# Fitting a minibinder to a halobacterial ArsR regulator

The starting design is a 70-residue minibinder that rests its first and third helices against an ArsR family transcriptional regulator from Halobacteria.

Target: MTSDDSQRNGPEGCELSIDDDTIASVTDRPLETQVDLFSTLGNETRYRILLLLAEADEPVCGCEIEPHLDVGQSSISQSLSRLRKAGLVSRTKDGRWRYYEPTEIGETLAALVESDVATEPLIAD

Starting binder: SDFLYELLKFAAKRVIAFADAKIKKASGEKKERLQSLKAEQESLFRKGEKEGDRKYFHEAIRLFKAVKKQ

Computed backbone of the complex, before any changes:
């Protein structure tokens, strides 16, 4: 069965049937923030840290996270720094201790994961 | 600009759908508490749409923790 004839024979010129203004709106769109946000969460350890922070009722000390994820101390520190730079967590200091909690966007993305488990999946198989 | 508004709006819909699914499995006082939480989430969602302000979607999302605890 030949299920994909359009790929095999391609249209002459290989043109998009889209006007120039629409093309420009796509190609000129700045995406740095969106790409950074999604690439930051495209890492299982970083997303798990975010989920842990979202479940806590109070800001969490960085030292409290490390034992629960079975990864190195430097990996946790780097992950928190990356999450903070992407705007997903905020940091406050109390003496020498650093405490973390989700931001507005961090809470939102954590809730998306949690709500998907109890409802229909976002991506159907 | 509108990315965050649409992201929070989408997530608010998802947490409201979670509450609705949980209500269908609940009974008694638990169901009544869930219905009250969902009603508050829906009120916040409508206000977010009316005023074009993502803060109300965020407020609806924050109620998710209370919904989960039921």
């Amino acid at each position: 069965m030949t299920s994909d004839d359009s790929q095999r024979n391609g249209p002459e010129g290989c043109e998009l049937s889209i006007d120039d203004d629409t093309i420009a709106s796509v190609t000129d769109r700045p995406l740095e923030t969106q790409v950074d946000l999604f690439s930051t969460l495209g890492n299982e350890t970083r997303y798990r840290i975010l989920l842990l922070l979202a479940e806590a009722d109070e800001p969490v000390c960085g030292c409290e996270i490390e034992p629960h994820l079975d990864v190195g101390q430097s990996s946790i520190s780097q992950s928190l720094s990356r999450l903070r730079k992407a705007g997903l967590v905020s940091r406050t200091k109390d003496g020498r201790w650093r405490y973390y909690e989700p931001t507005e966007i961090g809470e939102t993305l954590a809730a998306l994961v949690e709500s998907d488990v109890a409802t229909e999946p976002l991506i159907a198989d | 600009s509108d990315f965050l508004y649409e992201l929070l709006k989408f997530a608010a819909k998802r947490v409201i759908a979670f509450a609705d699914a949980k209500i269908k499995k609940a009974s008694g006082e638990k169901k009544e508490r869930l219905q009250s939480l969902k009603a508050e989430q829906e009120s916040l969602f409508r206000k977010g749409e009316k005023e074009g302000d993502r803060k109300y979607f965020h407020e609806a999302i924050r109620l998710f923790k209370a919904v989960k605890k039921q």

Binder helix 1 supplies mostly nonpolar side chains, which lie along the target helix running from E104 to S115, while binder F3 reaches target Q34, L37 and F38. Helix 3 is more polar, pairing its lysines and arginines with the target's acidic residues.

All structures and outcomes here come from computer prediction, not from experiment. Each mutant is made from the baseline, the best design so far, and its mutations carry forward only if it becomes the new baseline.

## Around target A111 and S115

F18Y is predicted to leave binding about the same. Binder F18 lies against target S115, A118 and T119. Tyrosine keeps a similar ring and loses only the T119 contact, apparently at little cost.

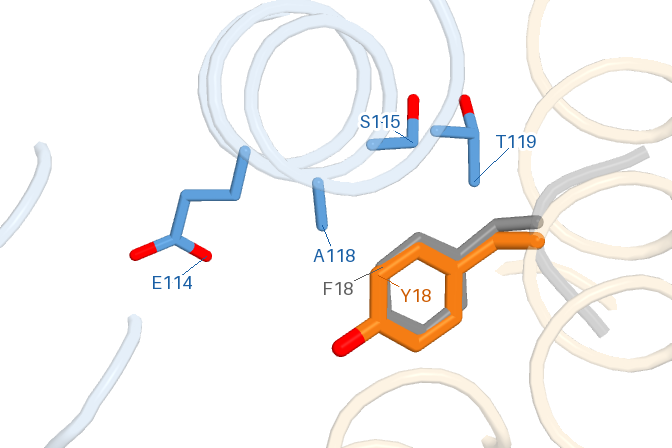
F18Y beside target S115, A118 and T119, with the old side chain gray, the new one orange and target residues blue. In every panel, a dashed line is a polar contact in that particular model; the text goes by what most predictions agree on, which may be fewer bonds.

Together, F10M and F64A are predicted to impair binding. Methionine still meets target L112, but alanine gives up the ring that covered target A111, E114 and S115, and binder F18 also loses S115. The missing ring is a plausible cause, though the pair doesn't isolate it.

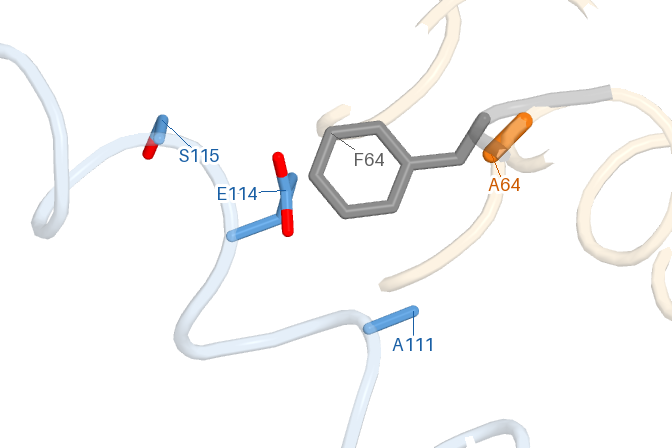
F64A with target A111, E114 and S115.

A17Y makes no clear difference to predicted binding. The alanine only grazes target T119, and the much larger tyrosine finds no lasting partner.

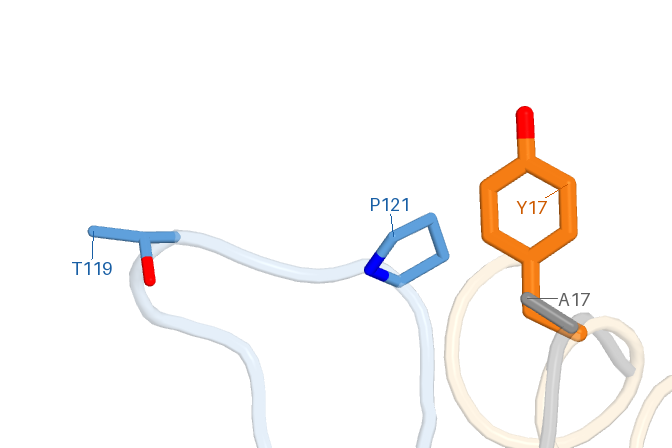
A17Y with target T119 and P121.

The pair F18S and R62V is predicted to impair binding. Serine keeps target S115 but loses A118 and T119, while valine cannot replace arginine's salt bridge to target E107. Either loss could be responsible.

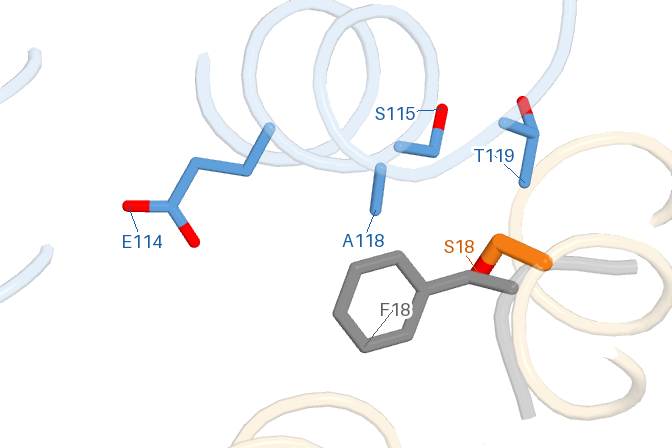
F18S with target S115, A118 and T119.

A11V is predicted to improve binding and becomes the baseline. Alanine touches only target L112, whereas valine also reaches T108 and A111. Its extra methyl groups probably fill spare room between the helices, burying more nonpolar surface.

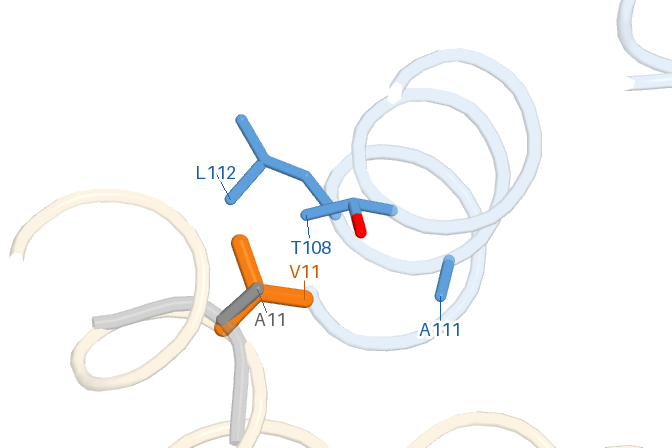
A11V with target T108, A111 and L112.

## The acidic patches

Combining R14H with K69M is predicted to impair binding sharply. In the baseline, binder R14 forms a salt bridge with target D116, and binder K69 with target D57. Both disappear: histidine settles against target L112, and methionine has no stable contact. Removing positive charge may hurt on this acidic surface, but the mutations' shares are unknown.

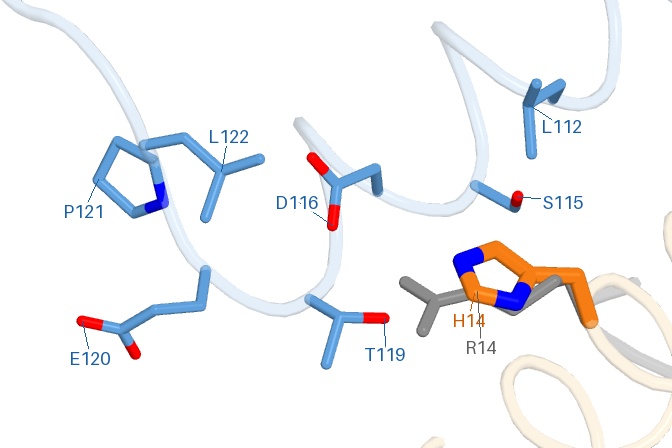
R14H with target L112, S115 and D116.

H58I also brings a large predicted impairment. Histidine lies against target E104 and hydrogen-bonds to E107, while isoleucine keeps only E104. Binder L8 and R54 lose contacts with E104 as binder R62 gains a salt bridge to it, suggesting that the branched side chain unsettles its neighborhood.

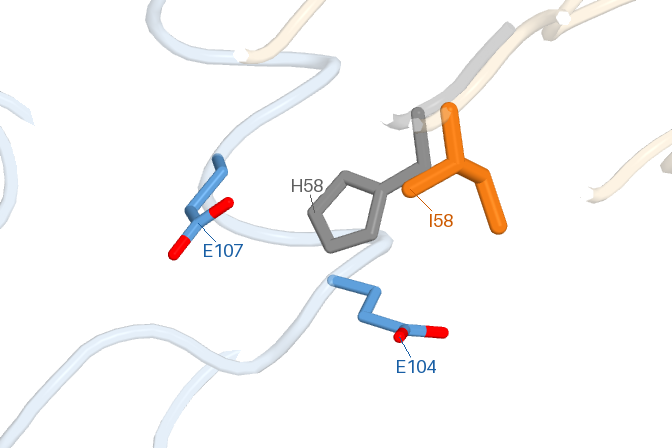
H58I with target E104 and E107.

## The T108 to L112 stretch and its borders

V11A with R54T is predicted to impair binding greatly. Alanine surrenders target T108 and A111, undoing the earlier gain, and threonine scarcely reaches target E104, arginine's salt-bridge partner. The reversal probably explains some of the drop, with an uncertain contribution from R54T.

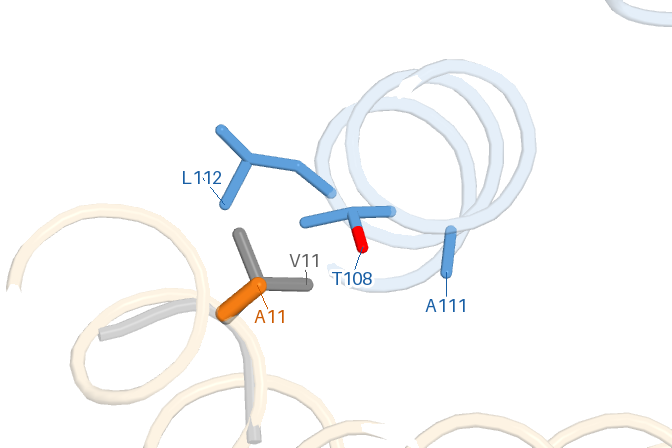
V11A with target T108, A111 and L112.

V11D is predicted to impair binding severely. No reliable bound arrangement emerges, so there are no new contacts to read. Valine's place among target T108, A111 and L112 is largely nonpolar, and burying a carboxylate there would likely be costly.

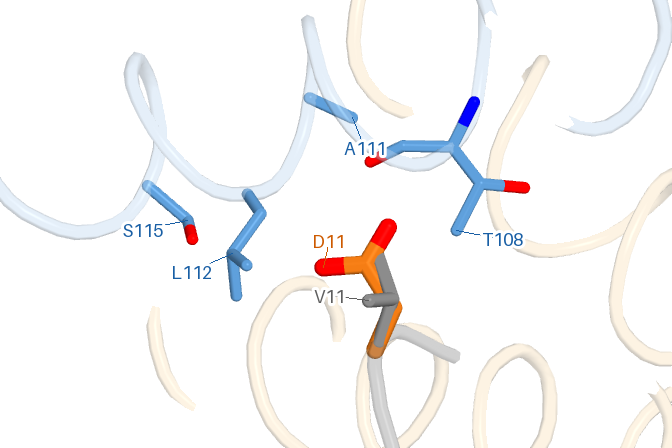
V11D with target T108, A111 and L112.

F10H is predicted to impair binding. Phenylalanine presses against target L112, which the smaller, more polar histidine only brushes, and binder F3 loses target F38. A hydrophobic side chain seems the better partner for this leucine.

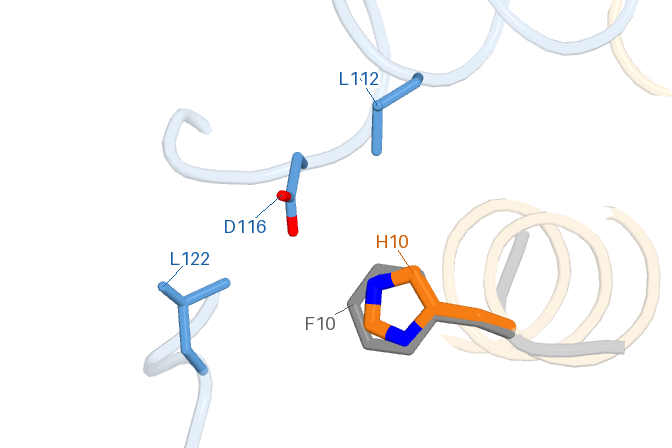
F10H with target L112, D116 and L122.

With R14E and R62H, predicted binding is essentially unchanged. Glutamate loses the salt bridge to target D116 and just skims S115. Histidine replaces the salt bridge to target E107 with a hydrogen bond and packing. Neither bridge appears indispensable, though one mutation could be offsetting the other.

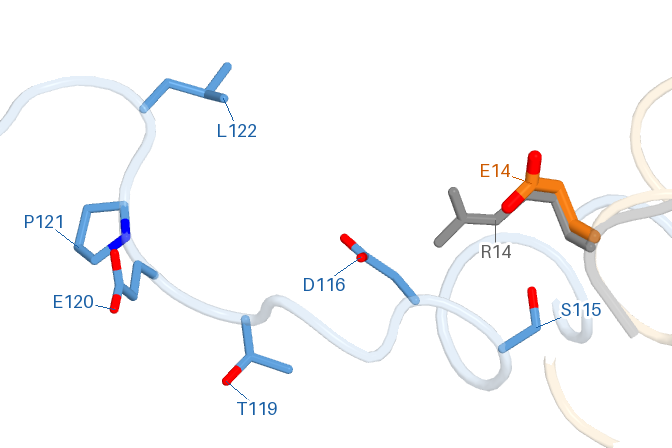
R14E with target S115 and D116.

L8H is predicted to be about neutral. Leucine touches target E104 and T108, while histidine trades E104 for I105 and adds a hydrogen bond to T108. Those gains may simply balance the loss of a hydrophobic side chain.

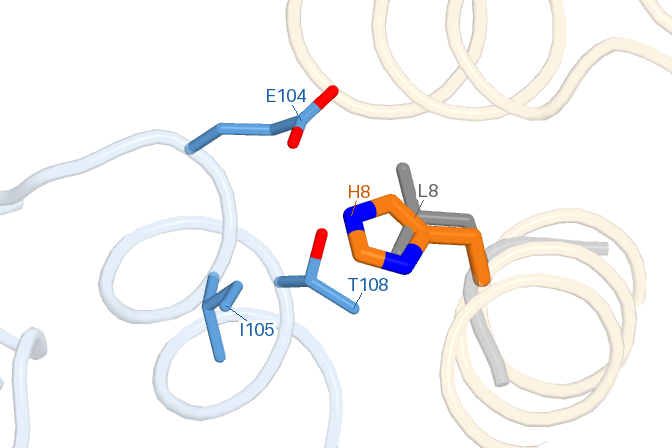
L8H with target E104, I105 and T108.

V15G is predicted to impair binding heavily. Valine has only glancing contact with target A111 and S115, and glycine has none, which hardly explains so large an effect. Glycine's flexibility may destabilize binder helix 1.

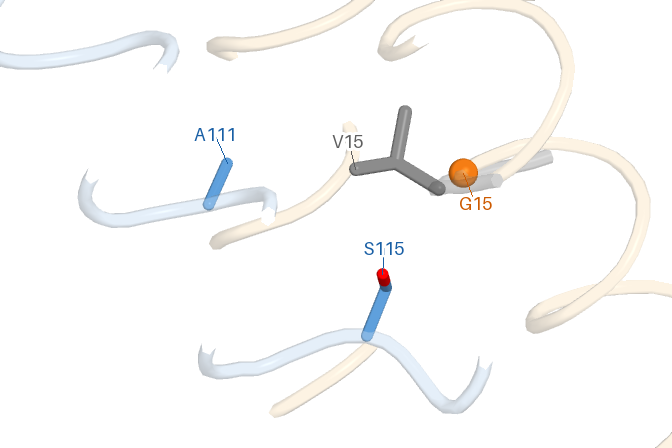
V15G with target A111 and S115.

Pairing F18Y with K24A leaves predicted binding much as it was. Either ring rests on target S115, and binder position 24 stays clear of the target as lysine or alanine.

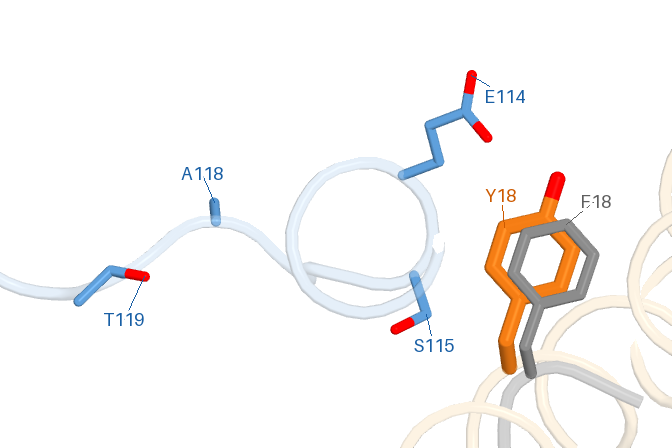
F18Y with target E114, S115, A118 and T119.

F10R plus R14N is predicted to impair binding by a wide margin. Arginine at position 10 loses the packing on target L112. Asparagine drops the D116 salt bridge and only brushes target L112 and S115, and binder F3 again loses target F38. The result fits a hydrophobic preference at position 10, although R14N may contribute.

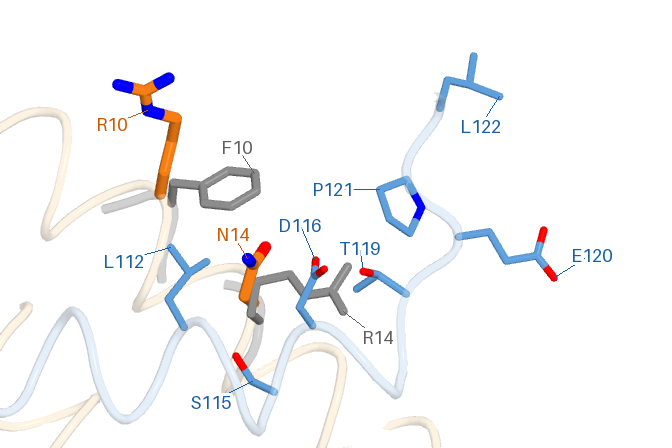
R14N and F10R with target L112, S115, D116 and L122.

## Near target E104 and I105, and along the rim

L8F is predicted to improve binding, giving a new baseline. Phenylalanine keeps leucine's contacts with target E104 and T108 and adds I105. Histidine also reached I105 without a benefit, so the larger, more hydrophobic ring probably matters. The gain comes even though binder R54 loses its salt bridge to E104.

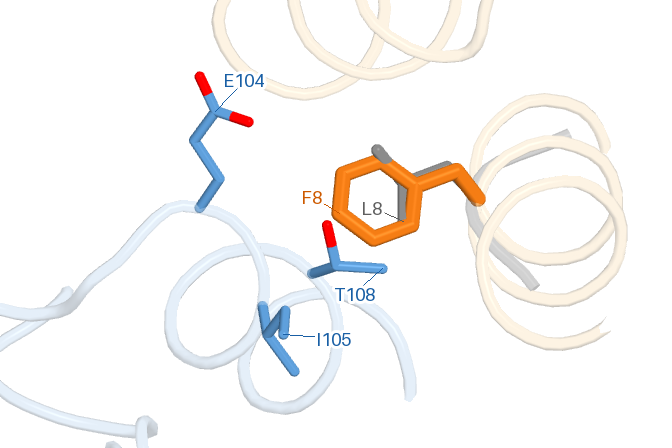
L8F with target E104, I105 and T108.

H58F has little effect on predicted binding. The hydrogen bond to target E107 goes, as does binder R62's salt bridge there, but the new ring packs against both E104 and E107. Given isoleucine's earlier result, a flat ring spanning these glutamates may matter more than the hydrogen bond.

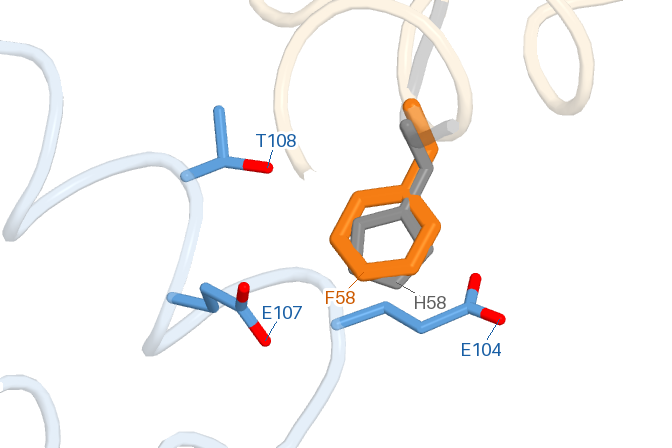
H58F with target E104, E107 and T108.

On this baseline, F18Y again leaves predicted binding about level. Phenylalanine now touches target S115 and V117, and tyrosine keeps only S115. The added hydroxyl seems to offer nothing useful.

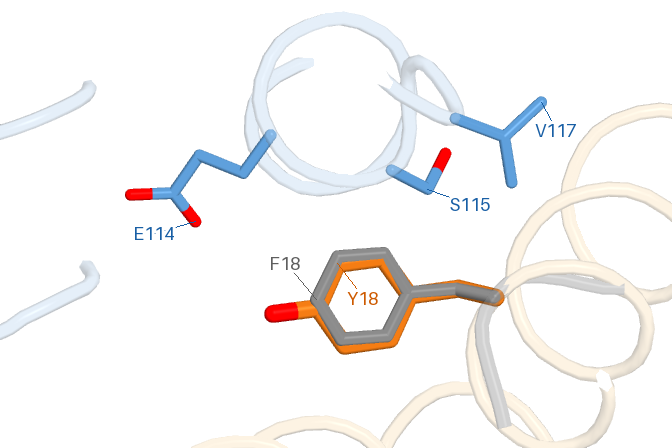
F18Y with target E114, S115 and V117.

L4F together with K69R is predicted to improve binding, and both are kept. Phenylalanine retains leucine's contact with target I105 and extends to T33. Arginine preserves lysine's salt bridge to target D57 and adds a salt bridge and a backbone hydrogen bond to target E55, as its broad guanidinium group allows. Either or both could account for the gain.

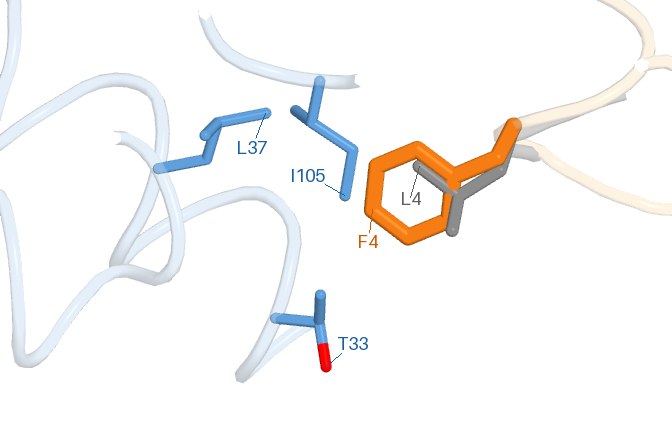
L4F with target T33, L37 and I105.

## What this target wants

The best design carries L4F, L8F, A11V and K69R. It is predicted to bind far better than the starting design, with a confidently modelled interface.

Final binder: SDFFYELFKFVAKRVIAFADAKIKKASGEKKERLQSLKAEQESLFRKGEKEGDRKYFHEAIRLFKAVKRQ

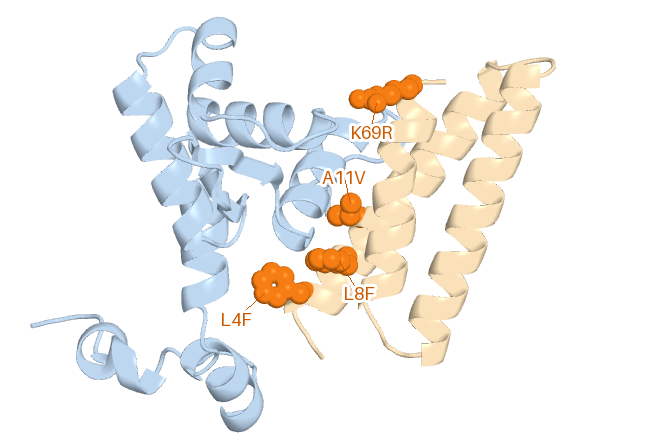
The final complex, with the target pale blue, the binder pale orange and side chains that differ from the start as orange spheres.

The predictions favor a well-filled hydrophobic face on binder helix 1. The clearest choices are valine at 11, against target T108, A111 and L112, and phenylalanine at 8, over target I105 and T108. Binder position 10 prefers a hydrophobic partner for target L112. Binder F3, F4 and L7 extend this face, and position 18 accepts phenylalanine or tyrosine.

On helix 3, they favor a ring at 58, beside target E104 and E107. With less certainty, they favor a large side chain at 64 and positive charge near target E55 and D57, supplied by binder K65, K68 and R69. Some individual salt bridges, including those from binder R54 and R62, can be lost without a net predicted penalty.

The changes to avoid are aspartate or a return to alanine at binder position 11, polar side chains at 10, glycine at 15 and isoleucine at 58.